Side-chain swaps in an antibody Fv against a Bacteroidota GIY-YIG nuclease family protein

The target was a GIY-YIG nuclease family protein from Bacteroidota, possibly a single domain of it: MKTKKELKDQYKQMEFPMGVFQVKCTVNEKVLVDNSVDIESKWNRHRMELKFGNHKNKDLQSDWNNYGEDKFVVETLSVLKKSEEENVNYNKELKALQNLIIEERKIENTY

The starting Fv, numbered sequentially along each chain, was: VH: QVQLQESGPGLVKPSETLSLTCTVSGGSISSDDYAWTWIRQSPGKGLEWIGHIFSDGRTNYNPSLKSRLTISIDTSKTQFSLKLSSVTAADTAIYYCVRIDASGGSLIWGQGTMVTVSS VL: DIQMTQSPSSLSASVGDRVTITCQASQDVQKFLNWYQQKPGKAPKLLIYDANKLQTGVPSRFSGSGSGTDFTFTISSLQPEDIATYFCQHQYGKTSAFGGGTKVEIK

All structures and binding effects described here were computed rather than measured, so however plausible, they remain predictions.

The first step was light Phe32Pro, replacing a CDR-L1 ring that lay against target Lys51, Trp64 and Glu69. With this swap, binding was predicted to be poorer than for the starting design, which remained the template. The variant could not be placed reliably. Proline probably covered too little of this patch and may have distorted the loop.

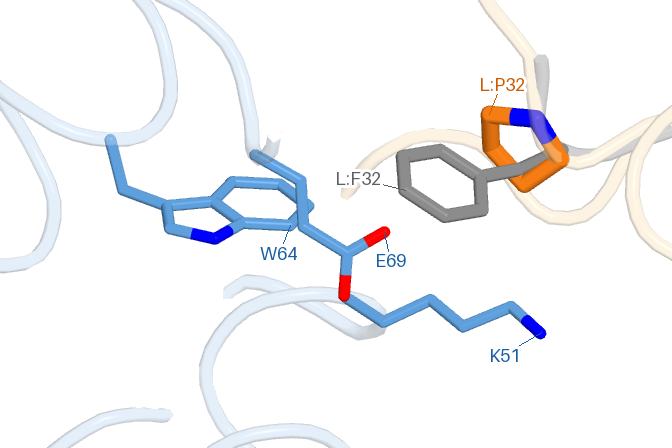
Light Phe32Pro overlaid on the template's pose near target Lys51, Trp64 and Glu69, with the old side chain gray, the new one orange and target residues blue. In every panel, a dashed line is a polar contact in that particular model; the description keeps to bonds found in a majority of the models.

Next came light Tyr92Phe with light Gly93Arg, in CDR-L3. Tyr92 grazed target Lys51 and Asn65, while Gly93 made a backbone-to-backbone hydrogen bond with Lys51. The variant lost predicted affinity. Phe92 kept the faint contacts, and Arg93 kept the bond and added one to target Gly53. These contacts did not explain the loss, and neither swap could be singled out.

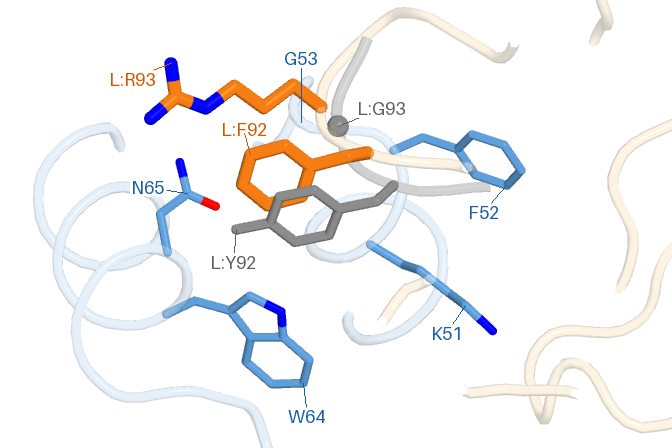
Light Tyr92Phe and Gly93Arg with target Lys51, Phe52, Gly53, Trp64 and Asn65.

Heavy Ala102Val enlarged a CDR-H3 residue that rested on target Met48. The computed verdict was reduced binding. No dependable pose emerged, possibly because a branched side chain did not fit against the target helix.

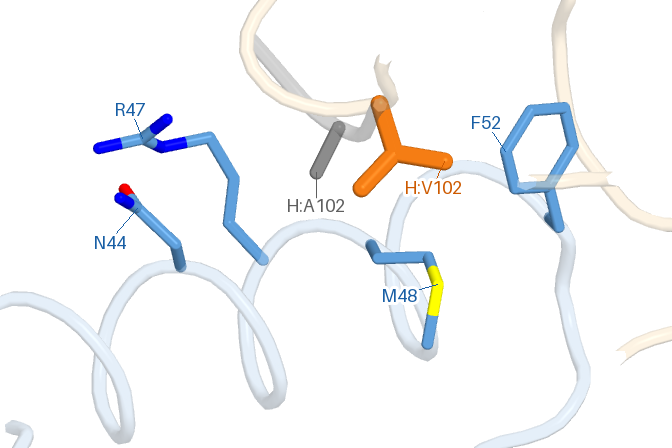
Heavy Ala102Val with target Asn44, Arg47, Met48 and Phe52.

Light Phe32Tyr added a hydroxyl to the ring lying on target Lys51, Trp64 and Glu69. Relative to the template, it made a roughly equivalent binder in the prediction and was not adopted. Tyrosine still packed against Lys51 and formed hydrogen bonds with Trp64 and Glu69. The ring seemed to matter most, as the new bonds may only have repaid the cost of displacing water.

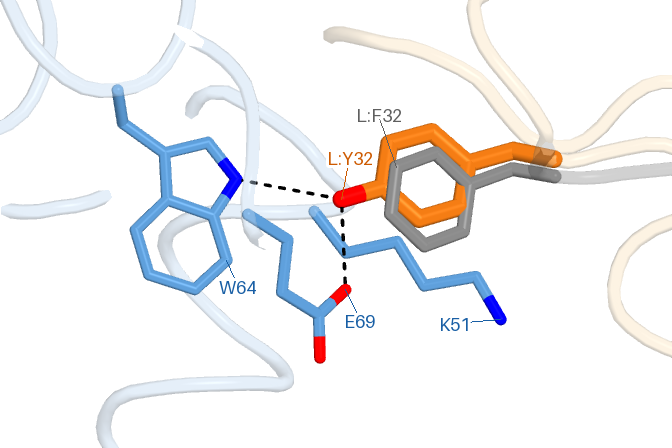
Light Phe32Tyr with target Lys51, Trp64 and Glu69.

Heavy Ala102Leu was then combined with light Phe32Pro, altering the residues that touched target Met48 and the Lys51, Trp64 and Glu69 patch, respectively. The computed outcome was strongly negative for binding, and the pose was uncertain. Proline alone had cost less, suggesting that leucine, like valine, crowded heavy position 102.

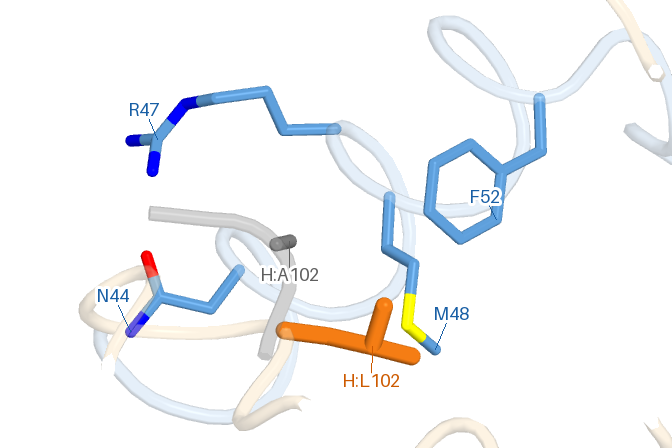
Heavy Ala102Leu overlaid on the template's pose near target Asn44, Arg47, Met48 and Phe52.

The following step paired heavy Asp32Gln with light Gln91Arg. Asp32, in CDR-H1, formed a salt bridge with target Arg45, and Gln91, in CDR-L3, packed against target Phe52. With both made, binding was expected to be much poorer. No trustworthy complex was obtained. Losing the salt bridge or bringing a positive charge near target Lys51 could each have contributed.

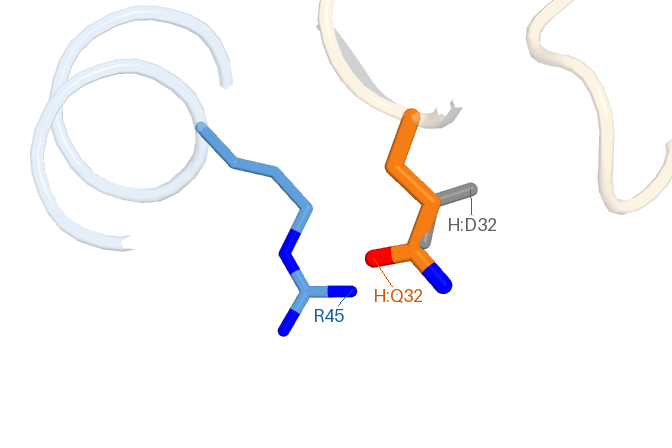
Heavy Asp32Gln overlaid on the template's pose near target Arg45.

Heavy Arg58His replaced a CDR-H2 arginine that leaned on target Glu49, formed a salt bridge with it and hydrogen-bonded to the backbone of target Asn54. The variant lost a great deal of predicted affinity. Its placement was unresolved. Histidine, shorter and mostly uncharged, probably could not serve both partners.

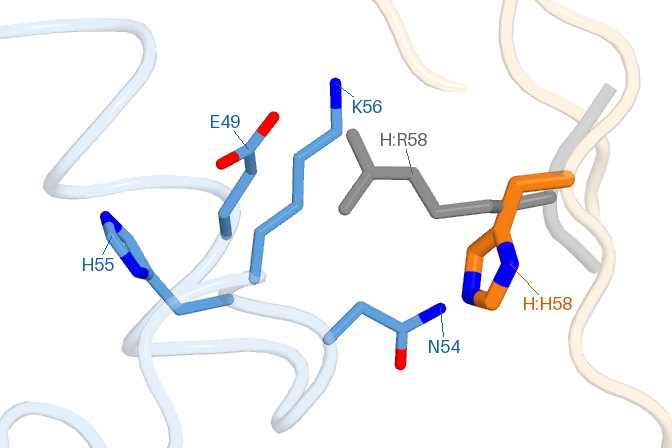
Heavy Arg58His overlaid on the template's pose near target Glu49, Asn54, His55 and Lys56.

Heavy Asp56Arg reversed a CDR-H2 charge that sat close to the likewise negative target Glu49. The predicted verdict was reduced binding, with no reliable pose. Any relief of that repulsion may have been outweighed by placing arginine near target Arg45 and Lys56.

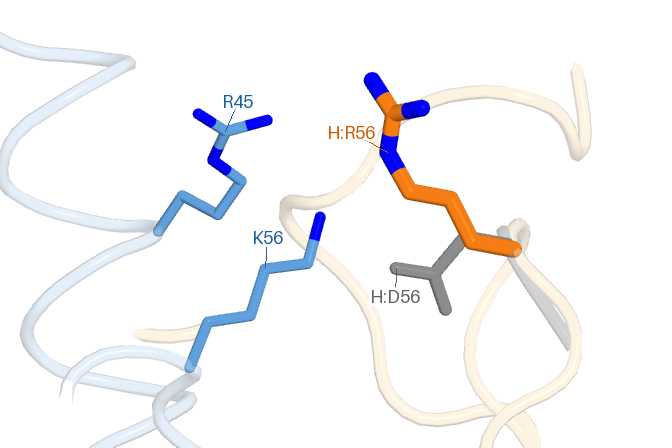
Heavy Asp56Arg overlaid on the template's pose near target Arg45 and Lys56.

Light Asp50Leu removed a CDR-L2 carboxylate that paired with target Lys51 but also lay near target Glu69. Relative to the template, this gave a poorer binder in the model. The complex was ill defined. The salt bridge was probably worth more than the repulsion cost.

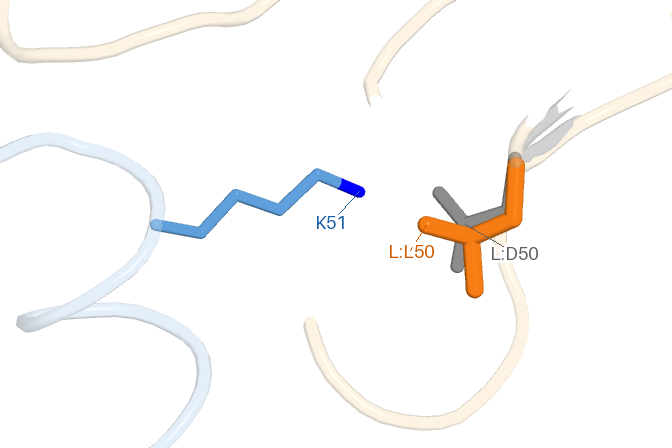
Light Asp50Leu overlaid on the template's pose near target Lys51.

Heavy Ser106Gly and light Gln91Glu were introduced together. Ser106, in CDR-H3, had no lasting contact with the target, whereas Gln91 lay against target Phe52. The computed outcome was positive for binding, and the variant became the template. Glu91 kept the Phe52 contact and added packing and a salt bridge with target Lys51, while Gly106 stayed clear. Light Lys94 gained a hydrogen bond to the backbone of target Gly53, and heavy Ala35 lost touch with Phe52. The new charge pair was a plausible cause, although neither swap was tested alone.

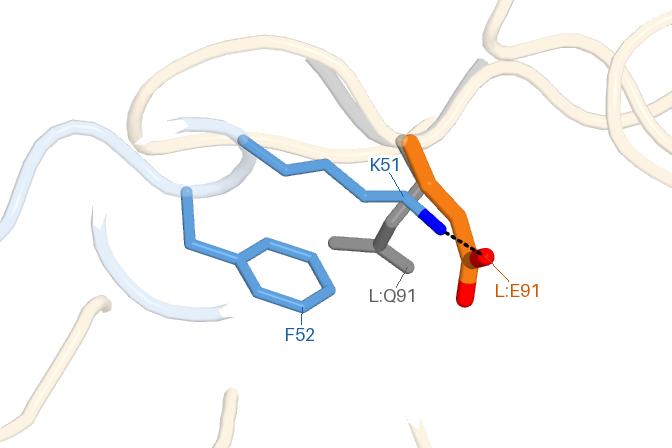
Light Gln91Glu with target Lys51 and Phe52.

Heavy Asp56Leu was next combined with heavy Asn60Ala, both in CDR-H2. Asp56 now only brushed target Lys56, while Asn60 hydrogen-bonded to target Asn54 and the backbone of target Phe52. With these swaps, binding was predicted to be far poorer. The variant had no convincing pose. Two polar side chains had become nonpolar at a polar surface, and either might have been responsible.

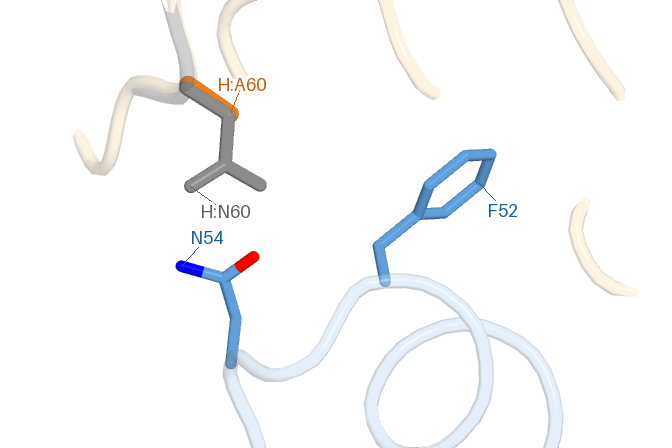
Heavy Asn60Ala overlaid on the template's pose near target Phe52 and Asn54.

Light Glu91Tyr replaced the glutamate that packed against target Lys51 and Phe52 and paired with the lysine's charge. The variant lost much of its predicted affinity and could not be positioned with confidence. Tyrosine lacked the charge and was probably too bulky, as arginine may have been earlier.

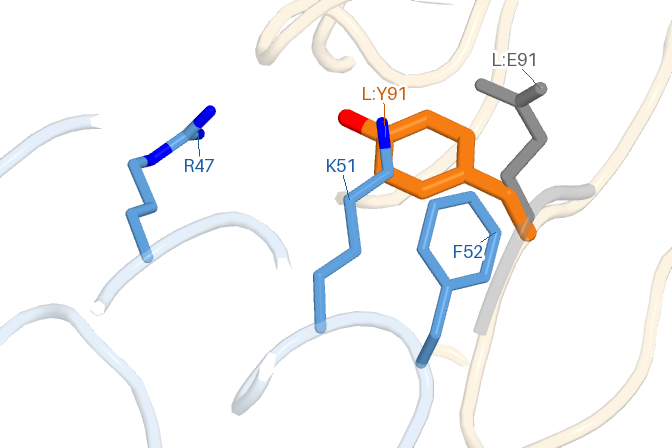
Light Glu91Tyr overlaid on the template's pose near target Arg47, Lys51 and Phe52.

Heavy Ser55Ala changed a CDR-H2 residue that made no consistent contact with the target. The computed verdict was improved binding, and the swap joined the template. Alanine also stayed clear, but neighboring heavy Asp56 gained a salt bridge with target Lys56. Hydrogen bonds were lost between heavy Asn60 and target Asn54, and between the heavy Ala102 backbone and target Arg47. The benefit was presumably indirect, perhaps a small adjustment of the loop.

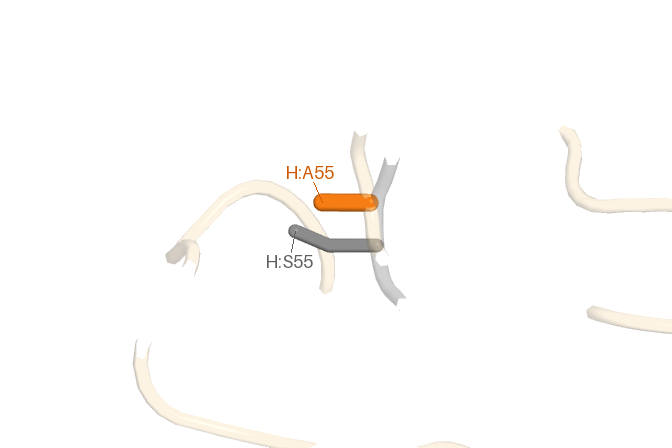
Heavy Ser55Ala, with no target residue close enough to be drawn.

Light Phe32Met replaced the ring that by now touched target Arg47 as well as Lys51, Trp64 and Glu69. Relative to the template, it made a poorer predicted binder. Methionine kept all but the Arg47 contact. Heavy Ala102 packed against Arg47 and regained its backbone bond to it, and light Lys53 no longer lay near that like charge. The loss despite these compensations suggested that a flexible chain was no substitute for a flat ring.

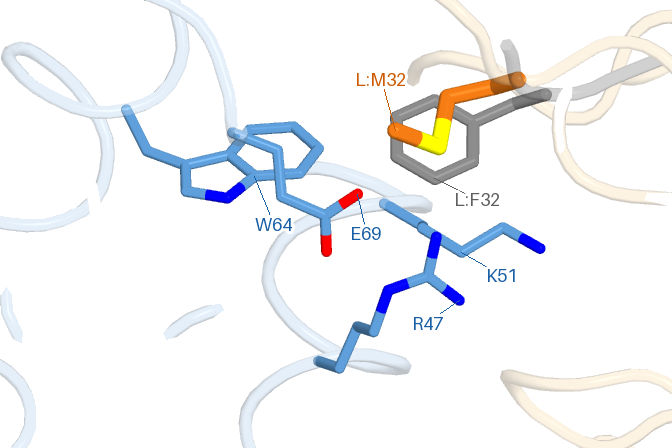
Light Phe32Met with target Arg47, Lys51, Trp64 and Glu69.

Heavy Leu107Asp was paired with light Tyr92Gln. Leu107, in CDR-H3, had no persistent target contact, and Tyr92 only skimmed target Lys51 and Asn65. The computed outcome was positive for binding, and both swaps were retained. Asp107 stayed off the target, Gln92 grazed only Lys51, and light Lys53 was no longer close to target Arg47. Less repulsion may have helped, but the contacts offered no clear explanation and could not separate the swaps.

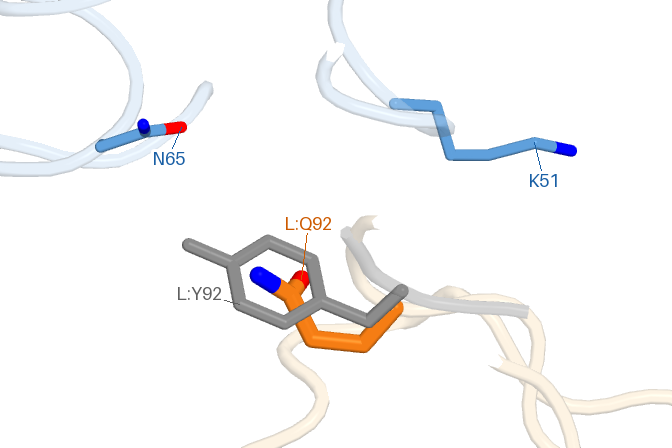
Light Tyr92Gln with target Lys51 and Asn65.

The best design overall carried heavy Ser55Ala, Ser106Gly and Leu107Asp with light Gln91Glu and Tyr92Gln. It had a confidently modelled interface and was predicted to bind far better than the starting Fv.

Its sequence was: VH: QVQLQESGPGLVKPSETLSLTCTVSGGSISSDDYAWTWIRQSPGKGLEWIGHIFADGRTNYNPSLKSRLTISIDTSKTQFSLKLSSVTAADTAIYYCVRIDASGGGDIWGQGTMVTVSS VL: DIQMTQSPSSLSASVGDRVTITCQASQDVQKFLNWYQQKPGKAPKLLIYDANKLQTGVPSRFSGSGSGTDFTFTISSLQPEDIATYFCQHEQGKTSAFGGGTKVEIK

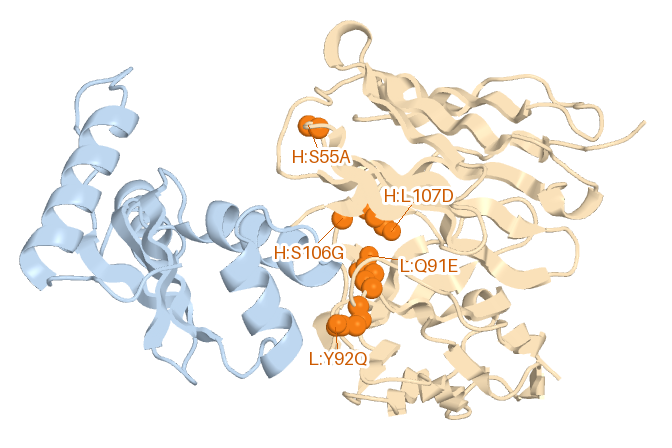
The final complex, with the target pale blue, the binder pale orange and side chains differing from the start as orange spheres.

Overall, the predictions favored a binder that covered the target's helical Met48 and Phe52 and matched the charges around them. In the best design, heavy Phe54 lay on both residues, heavy His52 on Phe52, and the small heavy Ala102 on Met48. Acidic side chains met the target's basic ones: light Glu91 paired with Lys51, light Asp50 now with Arg47, heavy Asp56 with Lys56, and heavy Asp33 with Arg45, against which heavy Asp32 packed. Target Glu49 was served by the long, positive heavy Arg58. Light position 32 favored phenylalanine or tyrosine over target Lys51, Trp64 and Glu69, while heavy Asn60 and light Gly93 and Lys94 hydrogen-bonded to the target backbone from Lys51 to Gly53.

The predictions disfavored enlarging heavy Ala102, shortening heavy Arg58, removing the ring at light 32, and replacing the acids at light 50, light 91 or heavy 56 with hydrophobic or positive side chains. Extra hydrogen bonds did not guarantee a predicted gain, whereas a small swap just outside the contact surface could bring one.